The site on this bacterial IclR family transcriptional regulator posed a mixed chemical problem. Aromatic and aliphatic side chains on its helices lay beside loops rich in proline and glycine, with charged and polar groups among them. A 63-residue minibinder had to cover the nonpolar surface while accommodating groups that would otherwise bond to water. Every structure and binding effect described here was predicted by computation, and none was measured.

Target sequence: MDKLLTEIRNCKVCEKYLELGPNPVIAASSKSKLIIIGQAPGRIVHNTGIPWNDKSGDNLRNWLGIDKATFYDTNKVALMPMGFCYPGTGKTGDLPPRPECAPLWHNKLLALMPEAKLILLVGHYAQNYYLGDKKDKTLTETVKRFKSYLPKYFPLPHPSPRNNIWLAKNEWFTHEVLPELKKEIRDIFE

Starting binder sequence: GKMTLEEYIDIWDWFEKRFDKFMANWEYYKKKGGSDYQDFLRAYEKLEDGYYAFQLAYEHQLQ

Each variant was made from the best design so far, called the parent sequence, and compared with it. The first carried p.Leu41Gln, in binder helix 2. The starting binder could not be placed reliably on the target, so the partners of Leu41 were unknown. The predicted interaction lost strength against the parent sequence. The variant's placement was also uncertain, leaving no contacts to explain the loss.

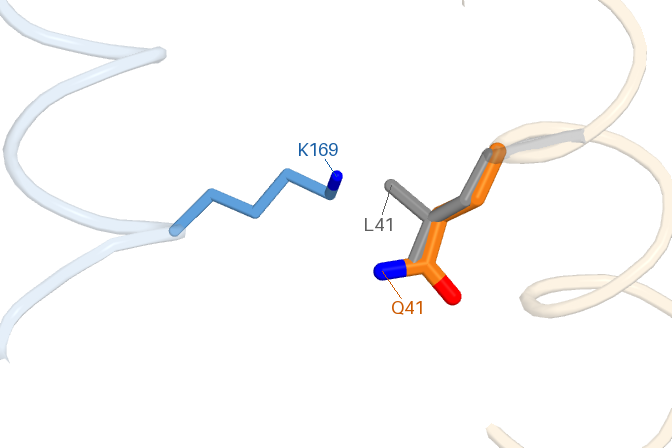
Binder mutation p.Leu41Gln near target Lys169, with the old binder laid onto the new pose, the old side chain gray, the new one orange and target residues blue. Throughout, dashed lines are the polar contacts of just the one model drawn; the description keeps to bonds found in a majority of the models.

The mutation p.Met23Pro replaced a helix 1 methionine whose contacts were likewise unknown. With this change, affinity for the target was expected to decrease. No dependable pose emerged, but proline lacks the backbone amide hydrogen that a helix uses and may have disturbed helix 1.

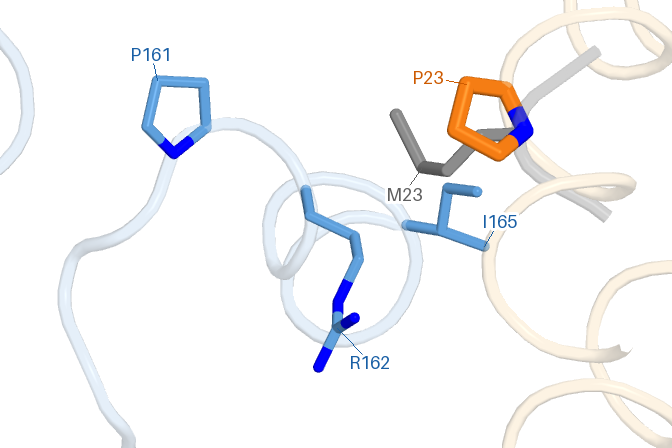
Binder mutation p.Met23Pro with target Pro161, Arg162 and Ile165.

With p.Leu41Glu, an acid replaced the binder leucine, which still had no assignable partners. The computed binding outcome, relative to the parent sequence, was a loss. This complex was also too uncertain to supply a reason.

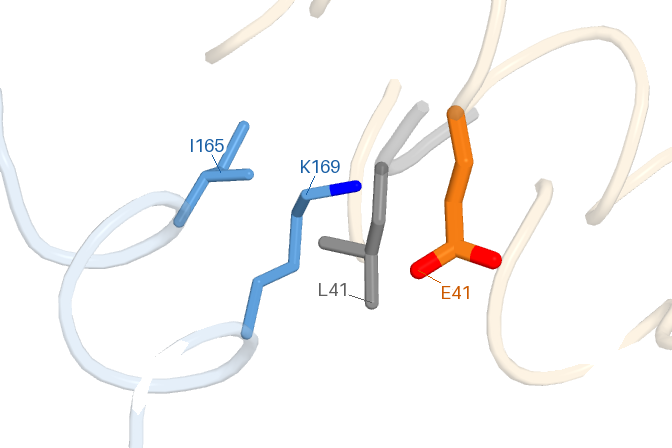
Binder mutation p.Leu41Glu beside target Ile165 and Lys169.

The mutation p.Glu45Lys reversed a charge in binder helix 2, at a glutamate with no established contacts. The variant lost predicted affinity and had no trustworthy pose. A preference for an acid here was plausible, though no contacts could confirm it.

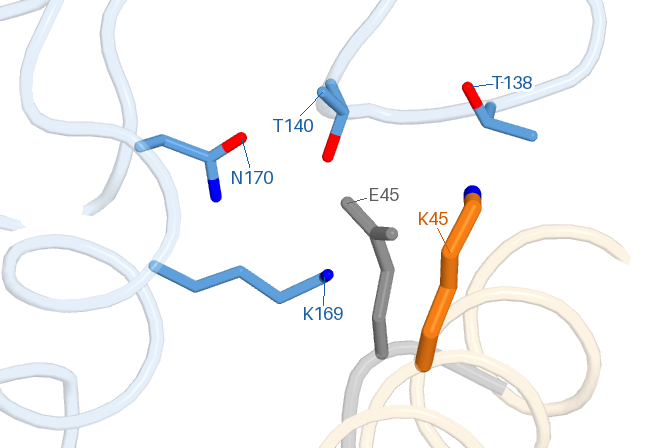
Binder mutation p.Glu45Lys with target Thr138, Thr140, Lys169 and Asn170.

One helical turn along, p.Glu48Leu replaced another binder glutamate whose partners were unresolved. In silico, affinity improved over the parent sequence. The binder now took a defined position, with Leu48 resting against target Trp166. A nonpolar side chain probably suited the indole ring better than a carboxylate, which is costly to strip of water. The mutation was carried forward.

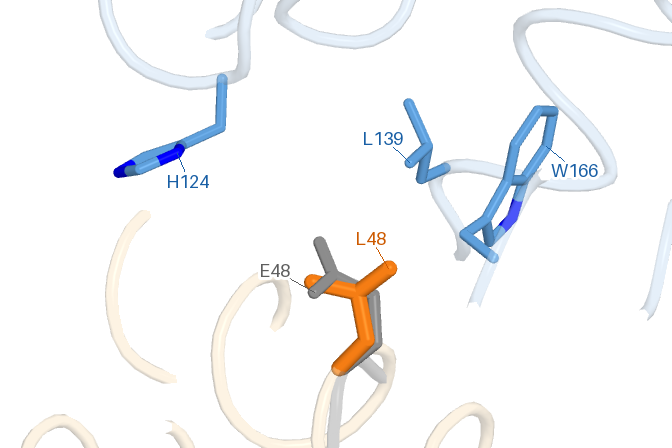
Binder mutation p.Glu48Leu among target His124, Leu139 and Trp166.

Near the end of binder helix 2, p.Glu59Trp replaced a glutamate that lay against target Asn128. The modelled interaction gained a great deal of strength over the parent sequence. Trp59 nestled among target Met82, Pro96, Pro97, Pro99, Tyr125 and Tyr129 and hydrogen-bonded to the backbone of Pro97. Filling this largely nonpolar pocket with an aromatic ring was the likely benefit.

Elsewhere, binder Tyr8, Trp26 and Glu45 picked up contacts with target Leu95, Ala168 and Thr140, respectively, while binder Met23 left target Arg162 and binder Tyr51 left target His124. Trp59 joined Leu48 in the parent sequence.

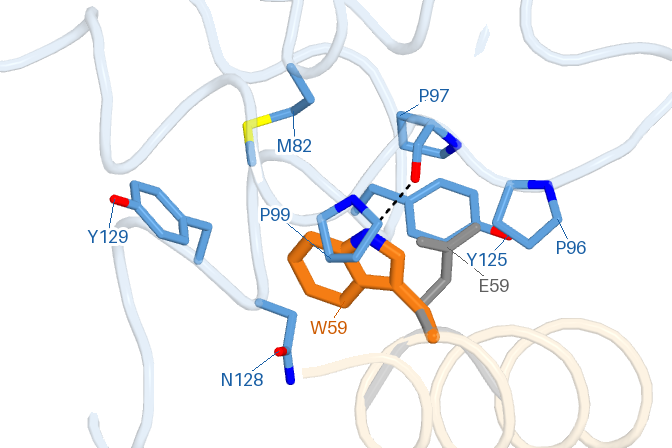
Binder mutation p.Glu59Trp, with the old binder laid onto the new pose, among target Met82, Pro96, Pro97, Pro99, Tyr125, Asn128 and Tyr129.

The mutation p.Tyr44Phe removed the hydroxyl from a helix 2 tyrosine that hydrogen-bonded to the backbone of target Arg162 and leaned on target Ile165 and Trp166. Affinity was expected to stay about where it was. Phe44 lost the hydrogen bond but kept the packing, while binder Leu41 reached target Ala168 and binder Glu45 reached target Trp166. The ring seemed to matter more than its hydroxyl. Tyr44 was retained.

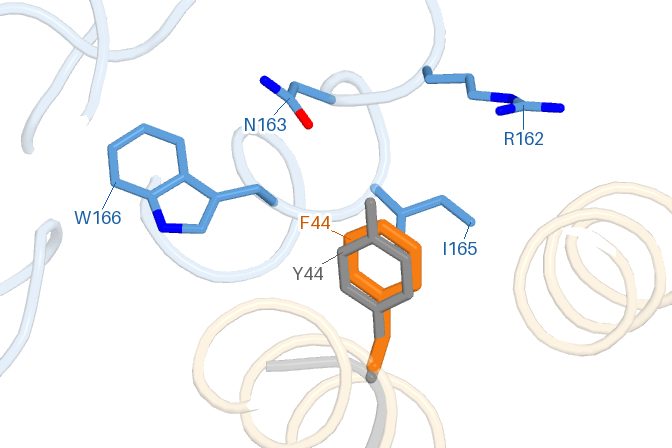
Binder mutation p.Tyr44Phe with target Arg162, Asn163, Ile165 and Trp166.

At the binder's C-terminus, p.Gln63Phe replaced a loop glutamine that touched target Pro99. Against the parent sequence, the predicted outcome was a wash. Phe63 met the same proline and found no new partner, perhaps because a chain end is too mobile to seat a ring firmly. Gln63 stayed.

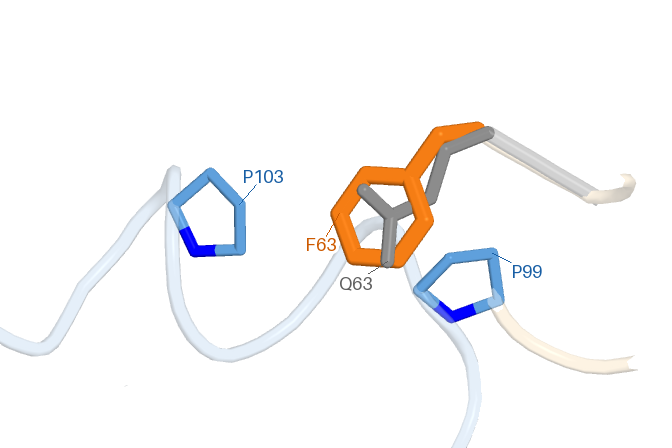
Binder mutation p.Gln63Phe near target Pro99 and Pro103.

In binder helix 2, p.Tyr52Asp put a small acid in place of a ring that contacted target His124 and Leu139. The variant roughly kept its computed affinity. Asp52 gave up Leu139 but stayed against His124 and hydrogen-bonded to it. Binder Phe19 and Leu41 gained contacts with target Arg162 and Ala168, respectively, and binder Glu45 lost its packing against target Thr140. The new polar bond may have offset the lost nonpolar surface. The mutation was not adopted.

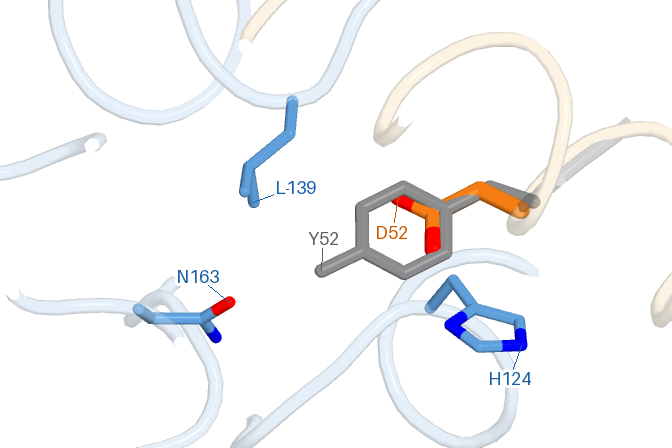
Binder mutation p.Tyr52Asp with target His124, Leu139 and Asn163.

The mutation p.Glu45Asp shortened a binder side chain that packed against target Thr140 and Lys169, hydrogen-bonded to Thr140 and Asn170, and formed a salt bridge with Lys169. In silico, affinity declined relative to the parent sequence. Asp45 kept only the packing against Lys169. Binder Tyr44 also lost its bond to the target Arg162 backbone, although binder Ile9 gained contact with target Leu95. Since the charge was unchanged, the polar network probably needed the reach of glutamate, which was kept.

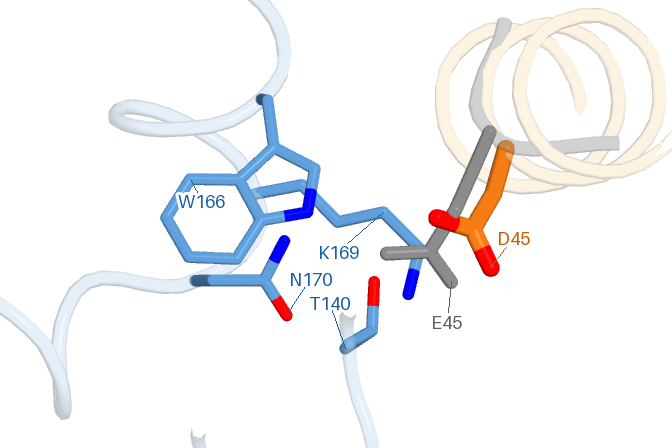
Binder mutation p.Glu45Asp among target Thr140, Trp166, Lys169 and Asn170.

With p.Trp59Tyr, a smaller aromatic replaced the binder tryptophan that occupied the target's proline- and tyrosine-lined pocket. The predicted interaction kept about the strength of the parent sequence. Tyr59 still touched target Pro97, Pro99 and Tyr125, but lost Met82, Pro96, Tyr129 and the backbone hydrogen bond. Binder Glu45 gained contact with target Trp166. A ring in the pocket apparently supplied most of the benefit even without that bond. Trp59 remained.

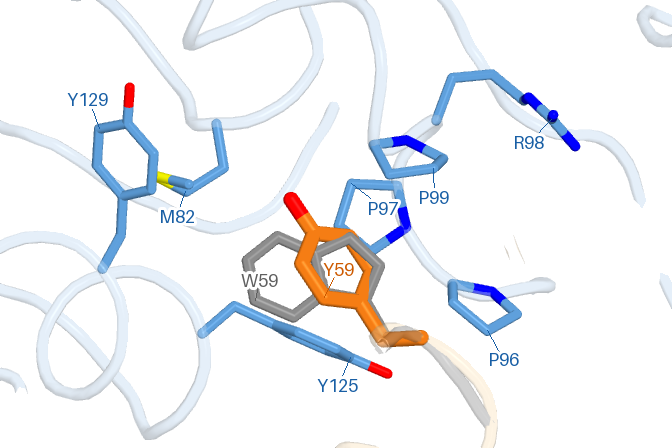
Binder mutation p.Trp59Tyr with target Met82, Pro96, Pro97, Pro99, Tyr125 and Tyr129.

The mutation p.Leu41Gln was then made in the parent sequence carrying Leu48 and Trp59, where binder Leu41 lay against target Lys169. Affinity was expected to hold roughly steady. Gln41 kept that contact, binder Glu45 gained target Trp166, and binder Trp26 lost target Ala168. The same mutation had been unfavorable in the starting binder, suggesting that its effect depended on the rest of the interface. It was not carried forward.

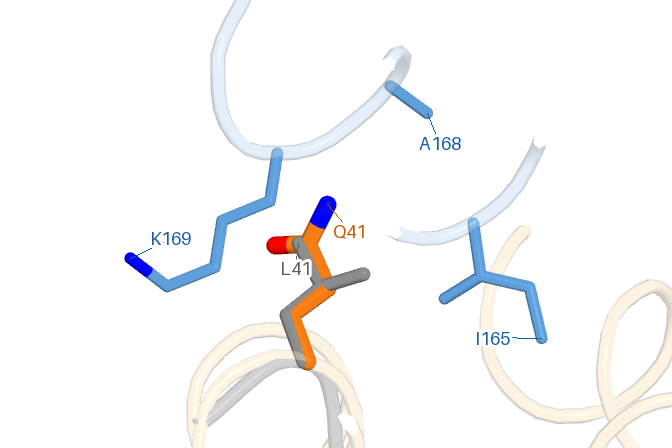
Binder mutation p.Leu41Gln beside target Ile165, Ala168 and Lys169.

At the same binder position, p.Leu41His put an imidazole where leucine had met target Lys169. The modelled binding outcome was a loss against the parent sequence. His41 touched target Ile165 as well as Lys169, while binder Glu45 gained target Trp166 but no longer packed against Lys169. The rigid ring may have disturbed that neighboring pair in a way that flexible glutamine did not. Leu41 was kept.

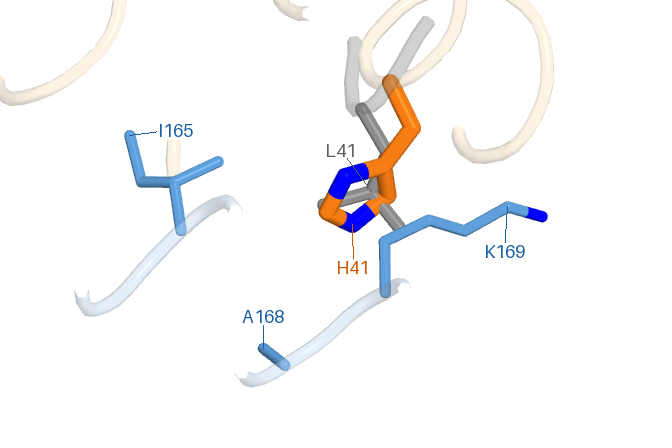
Binder mutation p.Leu41His beside target Ile165, Ala168 and Lys169.

In binder helix 1, p.Trp12Gln replaced a bulky ring that rested on target Gly93. The variant gained predicted affinity. Gln12 kept the glycine contact and added a hydrogen bond to the backbone of target Asp94. Nearby, binder Ile9 met target Leu95, binder Asp13 hydrogen-bonded to target Thr92, and binder Glu16 packed against that threonine. Farther away, binder Gln55 lost contact with target Tyr125. The slimmer amide probably suited the loop's backbone groups and let the helix settle against it. The mutation entered the parent sequence.

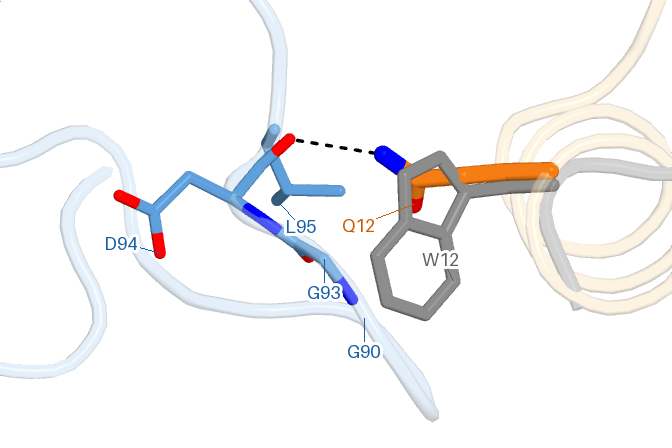
Binder mutation p.Trp12Gln with target Gly90, Gly93, Asp94 and Leu95.

The mutation p.Leu5Val shortened a helix 1 side chain that contacted target Leu95. In silico, affinity was on par with the parent sequence. Val5 only grazed that leucine, but binder Tyr8 and Ile9 also lay against it and may have made the contact dispensable. Leu5 stayed.

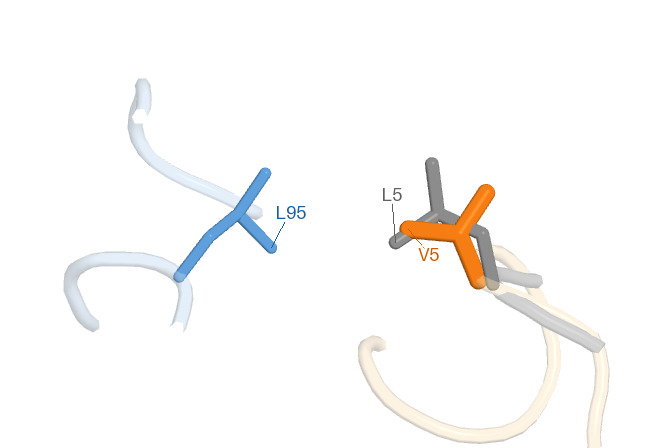
Binder mutation p.Leu5Val near target Leu95.

With p.Tyr52Leu, an aliphatic side chain replaced the binder ring lying against target His124 and Leu139. The computed interaction was about as strong as that of the parent sequence. Leu52 kept the same partners, which suggested, as aspartate had, that this position did not require an aromatic ring. Tyr52 was retained.

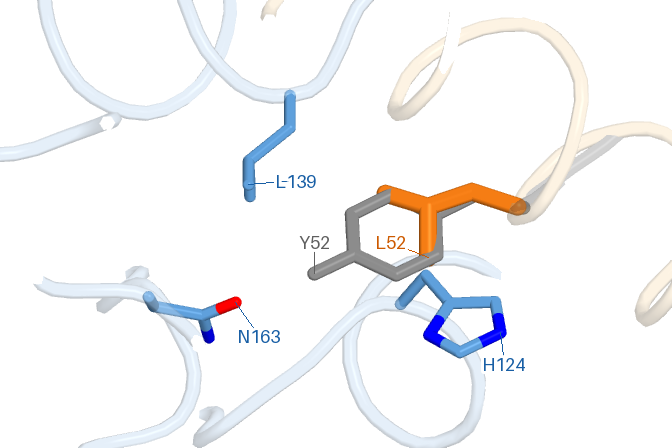
Binder mutation p.Tyr52Leu with target His124, Leu139 and Asn163.

The best design overall combined p.Glu48Leu, p.Glu59Trp and p.Trp12Gln. Its predicted binding was far better than that of the starting binder, and its interface was modelled with confidence.

Final binder sequence: GKMTLEEYIDIQDWFEKRFDKFMANWEYYKKKGGSDYQDFLRAYEKLLDGYYAFQLAYWHQLQ

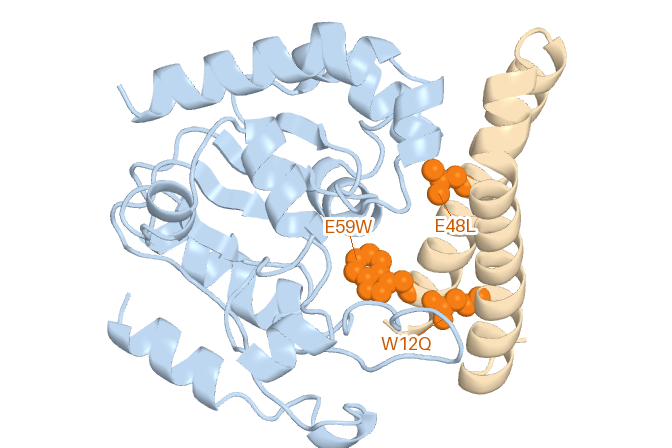
The whole final complex, with the target pale blue, the binder pale orange and the side chains that differ from the start as orange spheres.

For this target, the predictions favored nonpolar anchors on binder helix 2. These were an aromatic ring at position 59, either tryptophan or tyrosine, among target Pro97, Pro99 and Tyr125, and leucine at position 48 against target Trp166. At binder position 44, tyrosine and phenylalanine served about equally against target Ile165 and Trp166.

The predictions also favored polar side chains of suitable length: binder Glu45 reaching target Thr140, Lys169 and Asn170, and binder Gln12 bonding to the target Asp94 backbone. In the final model, binder Asp10 formed a salt bridge with target Lys91, as did binder Glu16 and Asp20 with target Arg162, though no variant tested these acids. Binder positions 5, 52 and 63 accepted the substitutions tried without evident gain.

On the binder, the predictions argued against glutamate at 48 or 59, aspartate or lysine at 45, bulky tryptophan at 12 and proline within the helix at 23. At position 41 they favored keeping leucine, since glutamate and histidine each fared worse and glutamine matched it only once the anchors were in place.